User: The target is an Hpt domain-containing protein from Comamonadaceae: MTSSEASSSNQYLALDIGMAMMGSESSLRKILKTVETSLSANIPEIWKALEEDNIAVANRLLHGIKGYVPIFCTEPLVDQVTQTEVLSKTEPAAAVKPLFALLAPKLESLLVEIRAYVAQGPA

The starting nanobody, numbered sequentially along its chain, is: EVQLVESGGGLVQAGGSLRLFCAASGFTFEDSPAAWLRQAPGKRREWVALIANDRFIVYADSVKDRFTISRDNAKNTVSLQMNSLKPEDTAIYFCARLEPRRPILWGQGTQVTVSS

The two are predicted to dock like this:
């Protein structure tokens, strides 16, 4: 399997920008391990914040995700994260919750793709 | 016109400190990923630090706990505080910035030389 073929089969993960910015696969893998850890924790935390009507916490967590997705993700996913984060600045949790319900499964699929990429690296 | 300019490089003794700055014109760093990389003579460019925003910051193992990347939105700068410098930190340091839907923007680089 070539790197090009693996990249073209991902739905949400896009590595070209990240590779160019980081300069090596080992650096990219290190950062993606950090993304995987952070995103795994943030998804349920955002749900909890929205369920508790705590929009400030939900926005803070979405803002963190918005920061790194342009490096690693396809443009449609970047747009959806951005839209959800922007709405969370001005709207209550009830308005944000339906958007996050659409976004969360895509973020979970991204995690699967990240784990697969990281697993391909040297032992 | 969109530009990045690095500054703050120079000559310092081992154990010393320097602070590098990356200033942007024609755009704002707010909510945009930025990185520092370095290139030593005869070596390929290597990543040093990434700040996506203030909540996501990652360092290369070789500089962790000695270097700190930060962003100052009021001054529209990204900086790299480098403490406990070693001769192996000698390199040209480059900043890079990602803006959505645009190519990665690179600075010209600033020389850091650490003497024994």
């Amino acid at each position: 399997m070539t790197s090009s073929e693996a990249s073209s089969s991902n739905q949400y993960l896009a590595l070209d920008i990240g590779m160019a910015m980081m300069g090596s696969e080992s650096s990219l893998r290190k950062i993606l391990k950090t993304v995987e850890t952070s995103l795994s924790a943030n998804i349920p935390e955002i749900w909890k914040a929205l369920e508790e009507d705590n929009i400030a916490v939900a926005n803070r967590l979405l803002h963190g995700i918005k920061g790194y997705v342009p490096i690693f993700c396809t443009e449609p996913l970047v747009d959806q994260v951005t839209q959800t984060e922007v709405l969370s600045k001005t709207e209550p949790a009830a308005a944000v919750k339906p958007l996050f319900a659409l976004l969360a499964p895509k973020l979970e699929s991204l995690l699967v793709e990240i784990r697969a990429y990281v697993a391909q690296g040297p032992a | 016109e969109v530009q990045l300019v690095e500054s703050g490089g120079g000559l310092v003794q081992a154990g010393g400190s320097l602070r590098l700055f990356c200033a942007a014109s024609g755009f704002t760093f707010e909510d945009s990923p930025a990185a520092w990389l370095r290139q030593a003579p005869g070596k390929r460019r290597e990543w040093v630090a990434l700040i996506a925003n203030d909540r996501f910051i990652v360092y290369a193992d070789s500089v962790k706990d000695r270097f700190t990347i930060s962003r100052d939105n009021a001054k529209n700068t990204v900086s790299l505080q480098m403490n406990s410098l070693k001769p192996e930190d000698t390199a040209i340091y480059f900043c890079a910035r990602l803006e959505p839907r645009r190519p990665i923007l690179w600075g010209q680089g600033t020389q850091v030389t650490v003497s024994s």

Model: All structures and binding effects discussed here are computed predictions, not measurements.

User: How does V58D in the binder alter the interaction with the target?

Model: The predicted interaction is enhanced. In CDR2, Val58 rests against the target's Lys30, Ile31 and Thr34. Aspartate still touches Ile31, but forms a salt bridge with Lys30 and a hydrogen bond to Thr34, which probably suits this partly polar patch better. Binder Asp61 gives up its own bridge to that lysine, while binder Trp47 gains a backbone hydrogen bond with target Met22. V58D enters the baseline.

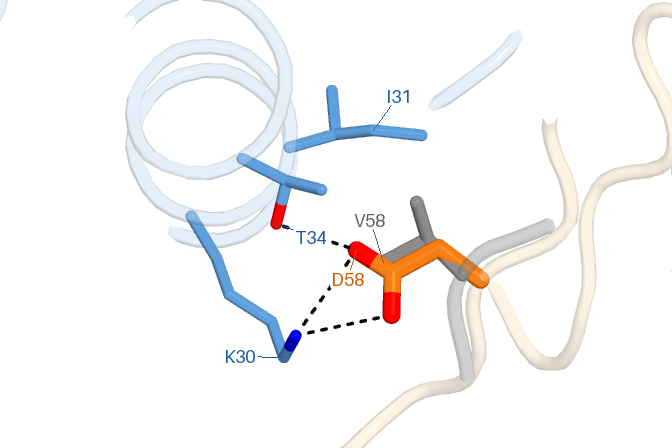
V58D beside target Lys30, Ile31 and Thr34, with the old side chain gray, the new one orange and target residues blue. In every panel, a dashed line is a polar contact in that particular model; some don't hold up in repeat predictions, and the text doesn't count them.

User: Evaluate I104W: better binder, worse binder, or equivalent?

Model: A far worse binder, by prediction. Ile104 in CDR3 covers the target's Ile17, Ala20 and Met21, whereas tryptophan reaches only Met21. Binder Pro33, Leu50 and Asn53 also lose contacts. With the loop as it stands, the large ring seems to seat poorly. The baseline stays.

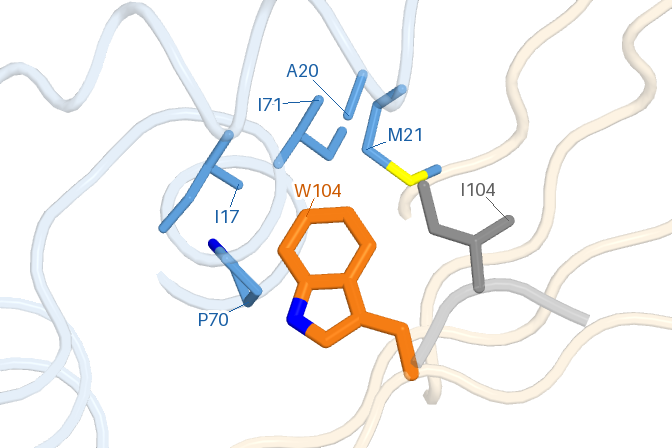
I104W with target Ile17, Ala20, Met21, Pro70 and Ile71.

User: Does A52L give the target a stronger partner than the baseline?

Model: No, a much weaker one in the model. Ala52 in CDR2 lies against target Tyr68. Leucine also reaches target Gly67 and Ile71, but the pose shifts and binder Trp47 loses its backbone hydrogen bond. The extra bulk appears to displace the binder, so alanine remains.

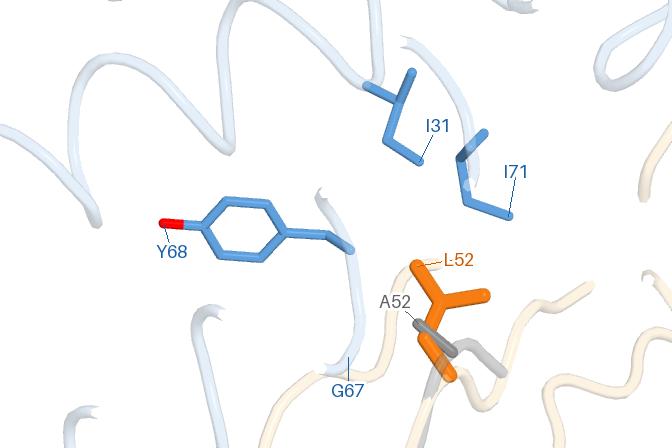
A52L with target Ile31, Gly67, Tyr68 and Ile71.

User: Do D31N and R55Y together make a better or a worse binder?

Model: A worse binder is predicted. Asp31 in CDR1 grazes target His63, and asparagine has no lasting contact. In CDR2, Tyr55 keeps arginine's contacts with target Arg60 and Gly64 and adds His63, but binder Trp47 loses its backbone hydrogen bond. Neither change can be blamed separately, and both are dropped.

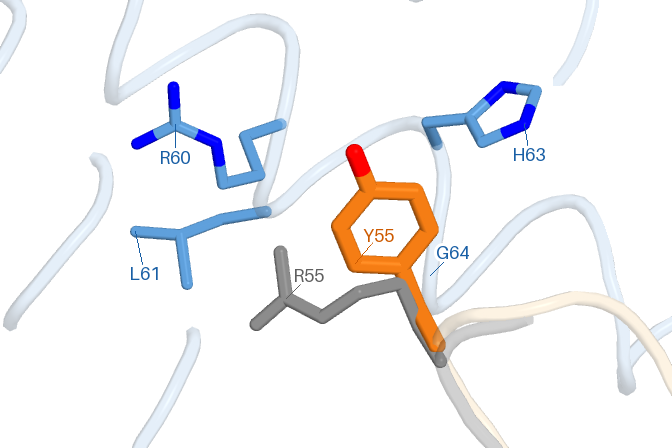
R55Y with target Arg60, Leu61, His63 and Gly64.

User: State how A35M alters the interaction.

Model: The computed interaction is greatly diminished. At this CDR1 position, alanine and methionine alike only brush target Met21. Meanwhile binder Pro33, Leu37 and Leu50 lose their contacts with target Ile71, Met21 and Met22, respectively. The longer side chain may crowd its neighbours, and the baseline keeps Ala35.

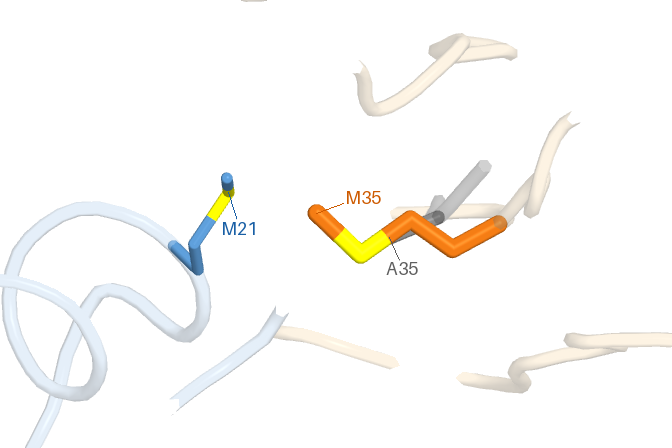
A35M with target Met21.

User: Is the binder better, worse or equivalent with R55I?

Model: Better, according to the prediction. Binder Arg55 touches target Arg60 and Gly64, bringing two positive charges close together. Isoleucine keeps both contacts and adds target His63. An uncharged side chain plausibly fits this surface while avoiding the repulsion. R55I joins V58D in the baseline.

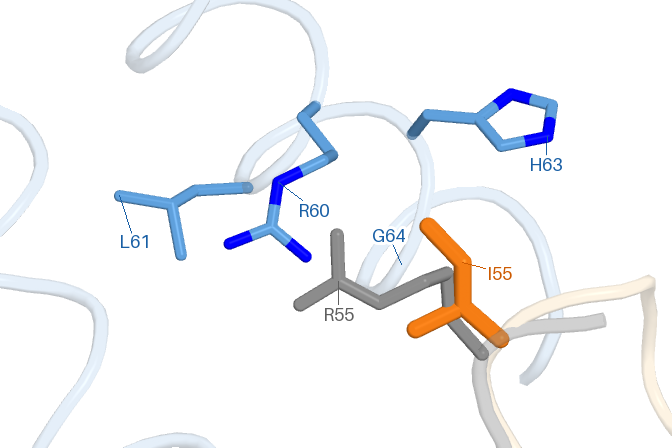
R55I with target Arg60, Leu61, His63 and Gly64.

User: On this new baseline, does I104W give the target a stronger partner?

Model: No, a far weaker one is expected. Tryptophan retains isoleucine's contacts with target Ala20 and Met21 but misses Ile17. Binder Leu98 also loses that residue, and binder Ile55 parts from target His63, suggesting a disturbance that spreads beyond CDR3. The change is not kept.

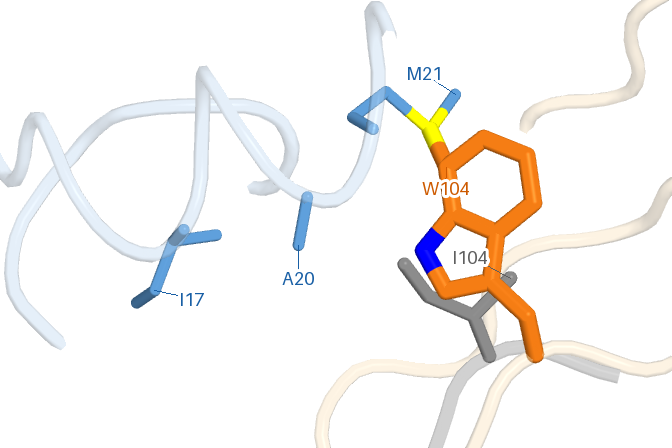
I104W with target Ile17, Ala20 and Met21.

User: Assess whether D31N with I104W makes the binder better or worse.

Model: Much worse, as modelled. Asn31 loses aspartate's faint touch on target His63, and Trp104 holds only target Met21, letting go of Ile17 and Ala20. Binder Leu50 and Ala52 lose packing too. I104W alone is already costly, so this round says little about D31N. Neither carries forward.

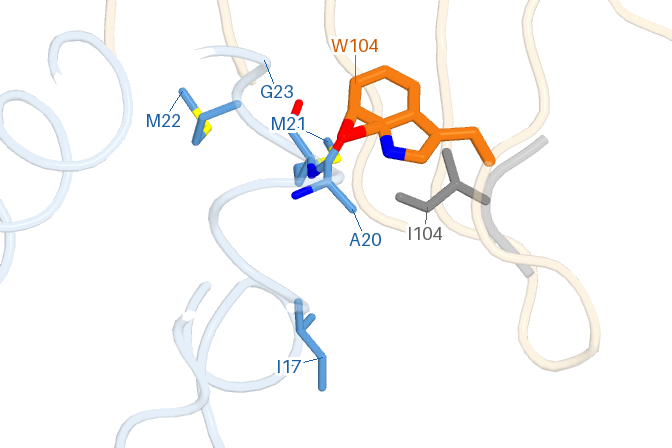
I104W with target Ile17, Ala20, Met21, Met22 and Gly23.

User: What does P33Y do to the interaction?

Model: It diminishes the predicted interaction. Pro33 in CDR1 sits against target Ile71. Tyrosine keeps that contact, adds target Met21, Gly67 and Pro70, and hydrogen-bonds to the Gly67 backbone. However, binder Leu50, Ala52 and Asn53 each lose a contact, so the local gain seems to come at CDR2's expense. Proline stays.

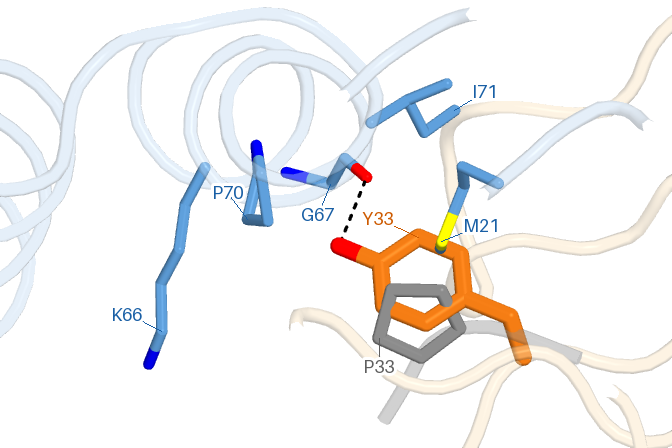
P33Y with target Met21, Lys66, Gly67, Pro70 and Ile71.

User: Evaluate A52Y with D54H: better, worse, or equivalent?

Model: Far worse, by prediction. In the baseline's CDR2, Ala52 nestles against target Gly67 and Tyr68, and Asp54 hydrogen-bonds to target His63. The variant cannot be placed reliably on the target, so its contacts are unknown. Crowding at position 52 would agree with the leucine result, but either change could be responsible. Both are discarded.

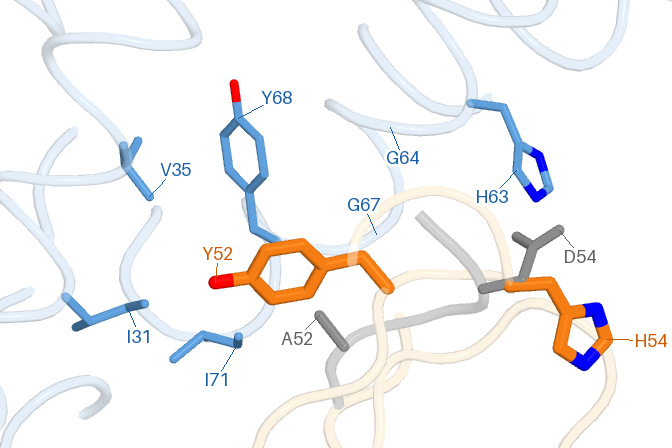
A52Y and D54H with target residues including His63, Gly67 and Tyr68.

User: Does I55E make a stronger partner than the baseline?

Model: No, the computed partner is much weaker. Glutamate touches target Arg60, His63 and Gly64 just as isoleucine does, with no salt bridge to Arg60, while binder Pro33, Trp47 and Leu50 lose hydrophobic contacts. Since isoleucine outperforms both arginine and glutamate, this spot may disfavor a charge of either sign. Ile55 remains.

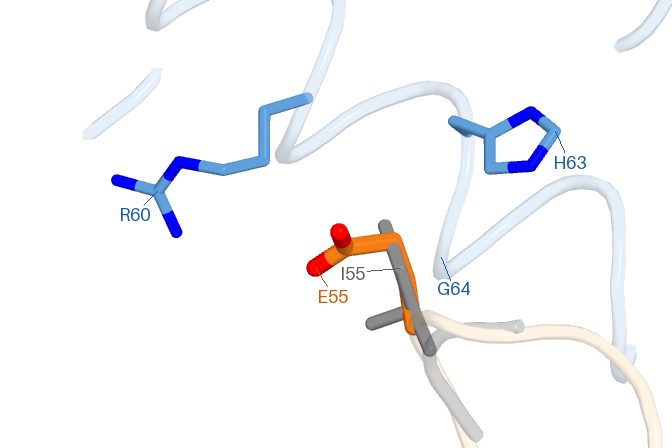
I55E with target Arg60, His63 and Gly64.

User: Does F56Y turn this into a better or a worse binder?

Model: A far worse binder in the model. Phe56 in CDR2 spans the target's Ile31, Thr34, Val35 and Tyr68, but tyrosine keeps only Tyr68. Binder Asp58 also loses its hydrogen bond to target Thr34. The added hydroxyl probably fits badly in this largely nonpolar patch, and phenylalanine is retained.

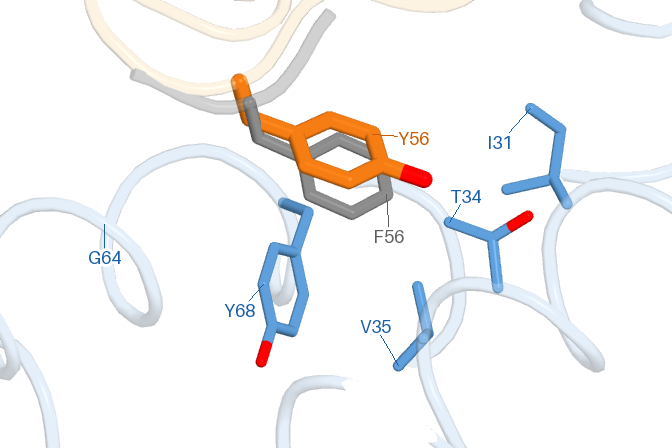
F56Y with target Ile31, Thr34, Val35, Gly64 and Tyr68.

User: State how D54Y and L98I together alter the interaction.

Model: The modelled interaction is sharply diminished. Tyr54 loses aspartate's hydrogen bond to target His63 and finds no stable replacement. In CDR3, Leu98 touches target Ile17, Met21, Pro70 and Ile71, while isoleucine, which branches nearer the backbone, keeps only Met21 and Ile71. Either loss could outweigh the packing gained elsewhere. The baseline is unchanged.

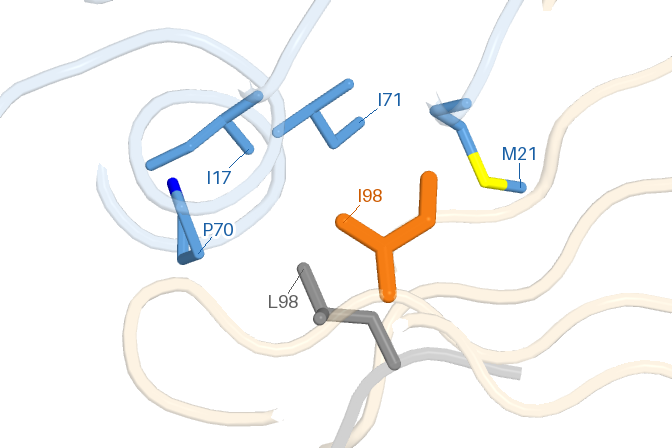
L98I with target Ile17, Met21, Pro70 and Ile71.

User: Evaluate P103E with I104W: better binder, worse binder, or equivalent?

Model: A better binder is predicted. Neither proline nor glutamate at CDR3 position 103 makes a steady target contact. Yet Trp104 now keeps isoleucine's contacts with target Ile17, Ala20 and Met21, adds Ile71, and hydrogen-bonds to the Ile17 backbone. Binder Arg102 gains a hydrogen bond to the backbone of target Pro70, although binder Leu50 and Leu98 lose some packing.

I104W alone fares far worse on this same baseline, so P103E makes the difference for tryptophan. Removing the rigid proline may let the loop seat the ring, though P103E alone is untested. Both changes enter the baseline.

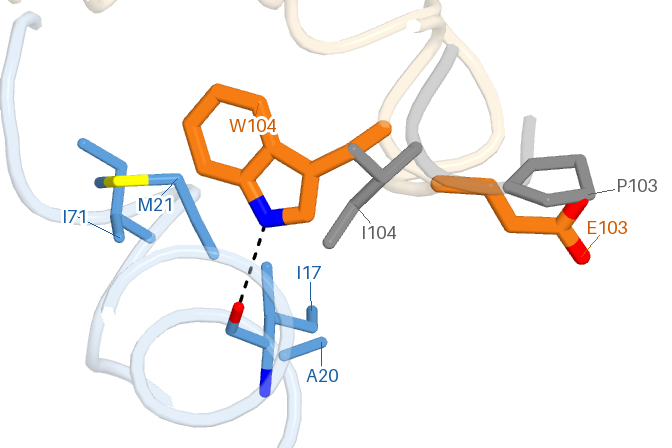
I104W and P103E with target Ile17, Ala20, Met21 and Ile71.

User: Does L50F give the target a stronger partner?

Model: No, a weaker one, as computed. Leu50 in CDR2 touches target Ile31 and Ile71, and phenylalanine adds Met21. But binder Trp47 and Asn53 lose packing, and binder Asp54 loses its hydrogen bond to target His63. The ring may be nudging its neighbours out of place. Leucine stays.

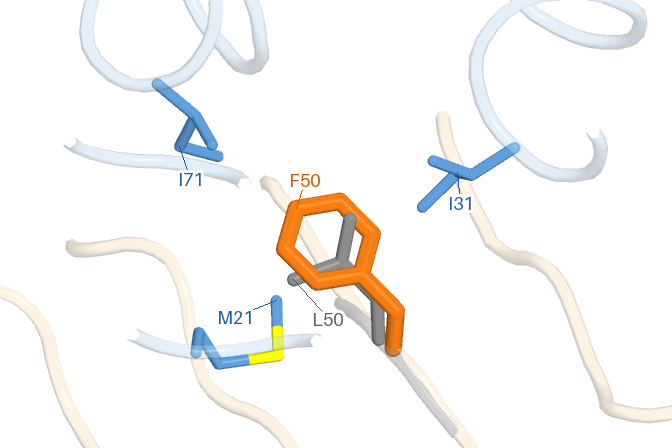
L50F with target Met21, Ile31 and Ile71.

User: Assess whether N53S makes the binder better or worse.

Model: Neither; predicted binding stays comparable. Asn53 in CDR2 hydrogen-bonds to the side chain and backbone of target His63 and touches Gly67. Serine instead touches target Gly64. Binder Asp54 loses its hydrogen bond too, while binder Phe56 picks up target Ser38. The contacts do not explain why these losses cost so little. The baseline keeps Asn53.

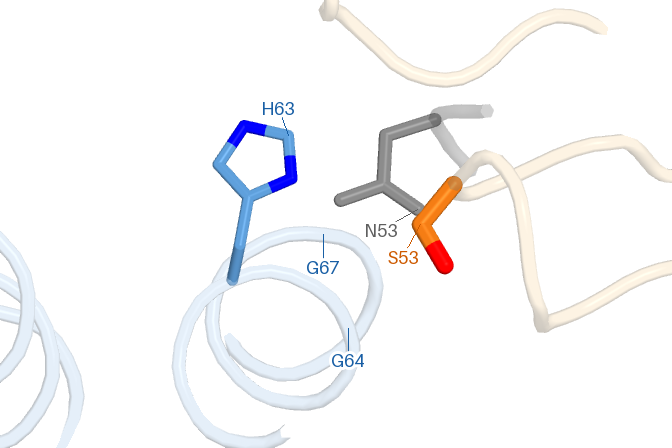
N53S with target His63, Gly64 and Gly67.

User: How does W104Y alter the interaction?

Model: The interaction is expected to diminish. Tyrosine still covers target Ile17, Ala20 and Met21, but lacks tryptophan's reach to Ile71 and its hydrogen bond to the Ile17 backbone. Binder Leu37 also slips off target Met21. An aromatic ring alone is apparently not enough in this loop, so Trp104 remains.

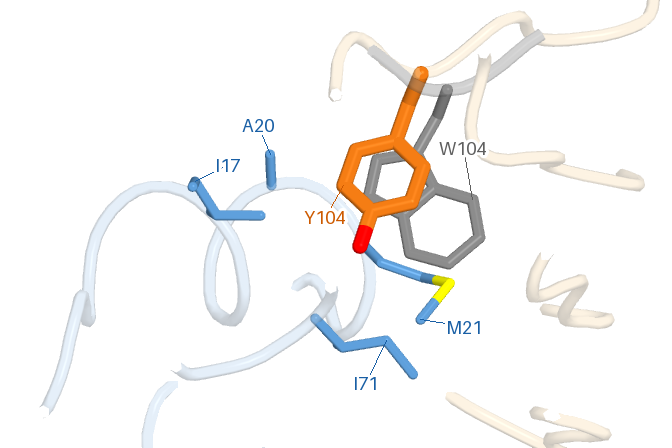
W104Y with target Ile17, Ala20, Met21 and Ile71.

User: Is Y59R better, worse, or equivalent?

Model: Equivalent, by prediction. Tyrosine and arginine at this CDR2 position both just skim target Lys30, and no other contacts change. The side chain probably contributes little to the interface, and the baseline keeps Tyr59.

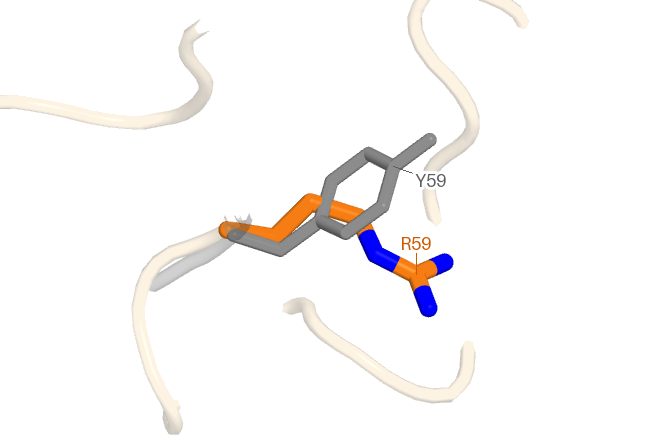
Y59R, with no target residue close enough to be drawn.

User: Which design is best overall?

Model: The one carrying R55I, V58D, P103E and I104W. It is predicted to bind far better than the starting nanobody, and its interface is modelled with confidence.

Its sequence is: EVQLVESGGGLVQAGGSLRLFCAASGFTFEDSPAAWLRQAPGKRREWVALIANDIFIDYADSVKDRFTISRDNAKNTVSLQMNSLKPEDTAIYFCARLEPRREWLWGQGTQVTVSS

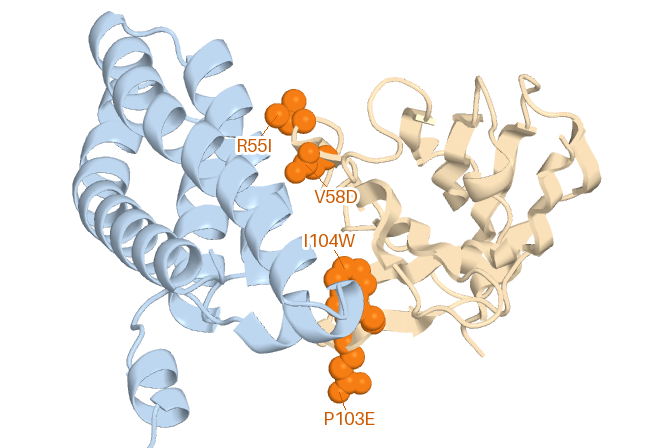
The whole final complex, with the target pale blue, the binder pale orange and side chains that differ from the start as orange spheres.

User: What does this target want from a binder?

Model: The predictions favor a closely fitted hydrophobic core with polar contacts around it. Binder Pro33, Trp47, Leu50 and Phe56 together cover target Met21, Met22, Ile31, Val35, Tyr68 and Ile71. Binder position 58 does well with aspartate facing target Lys30 and Thr34, and position 55 with nonpolar isoleucine beside target Arg60. In CDR3, tryptophan at 104 is favored against target Ile17, Ala20 and Met21, but only alongside P103E; with Pro103 in place, isoleucine does much better.

The predictions argue against extra bulk at binder positions 33, 35, 50 and 52, a hydroxyl on Phe56, and either charge at 55, while positions 53 and 59 tolerate the changes tried. A larger side chain that gains contacts of its own often costs its neighbours theirs, so each change needs judging across the whole interface.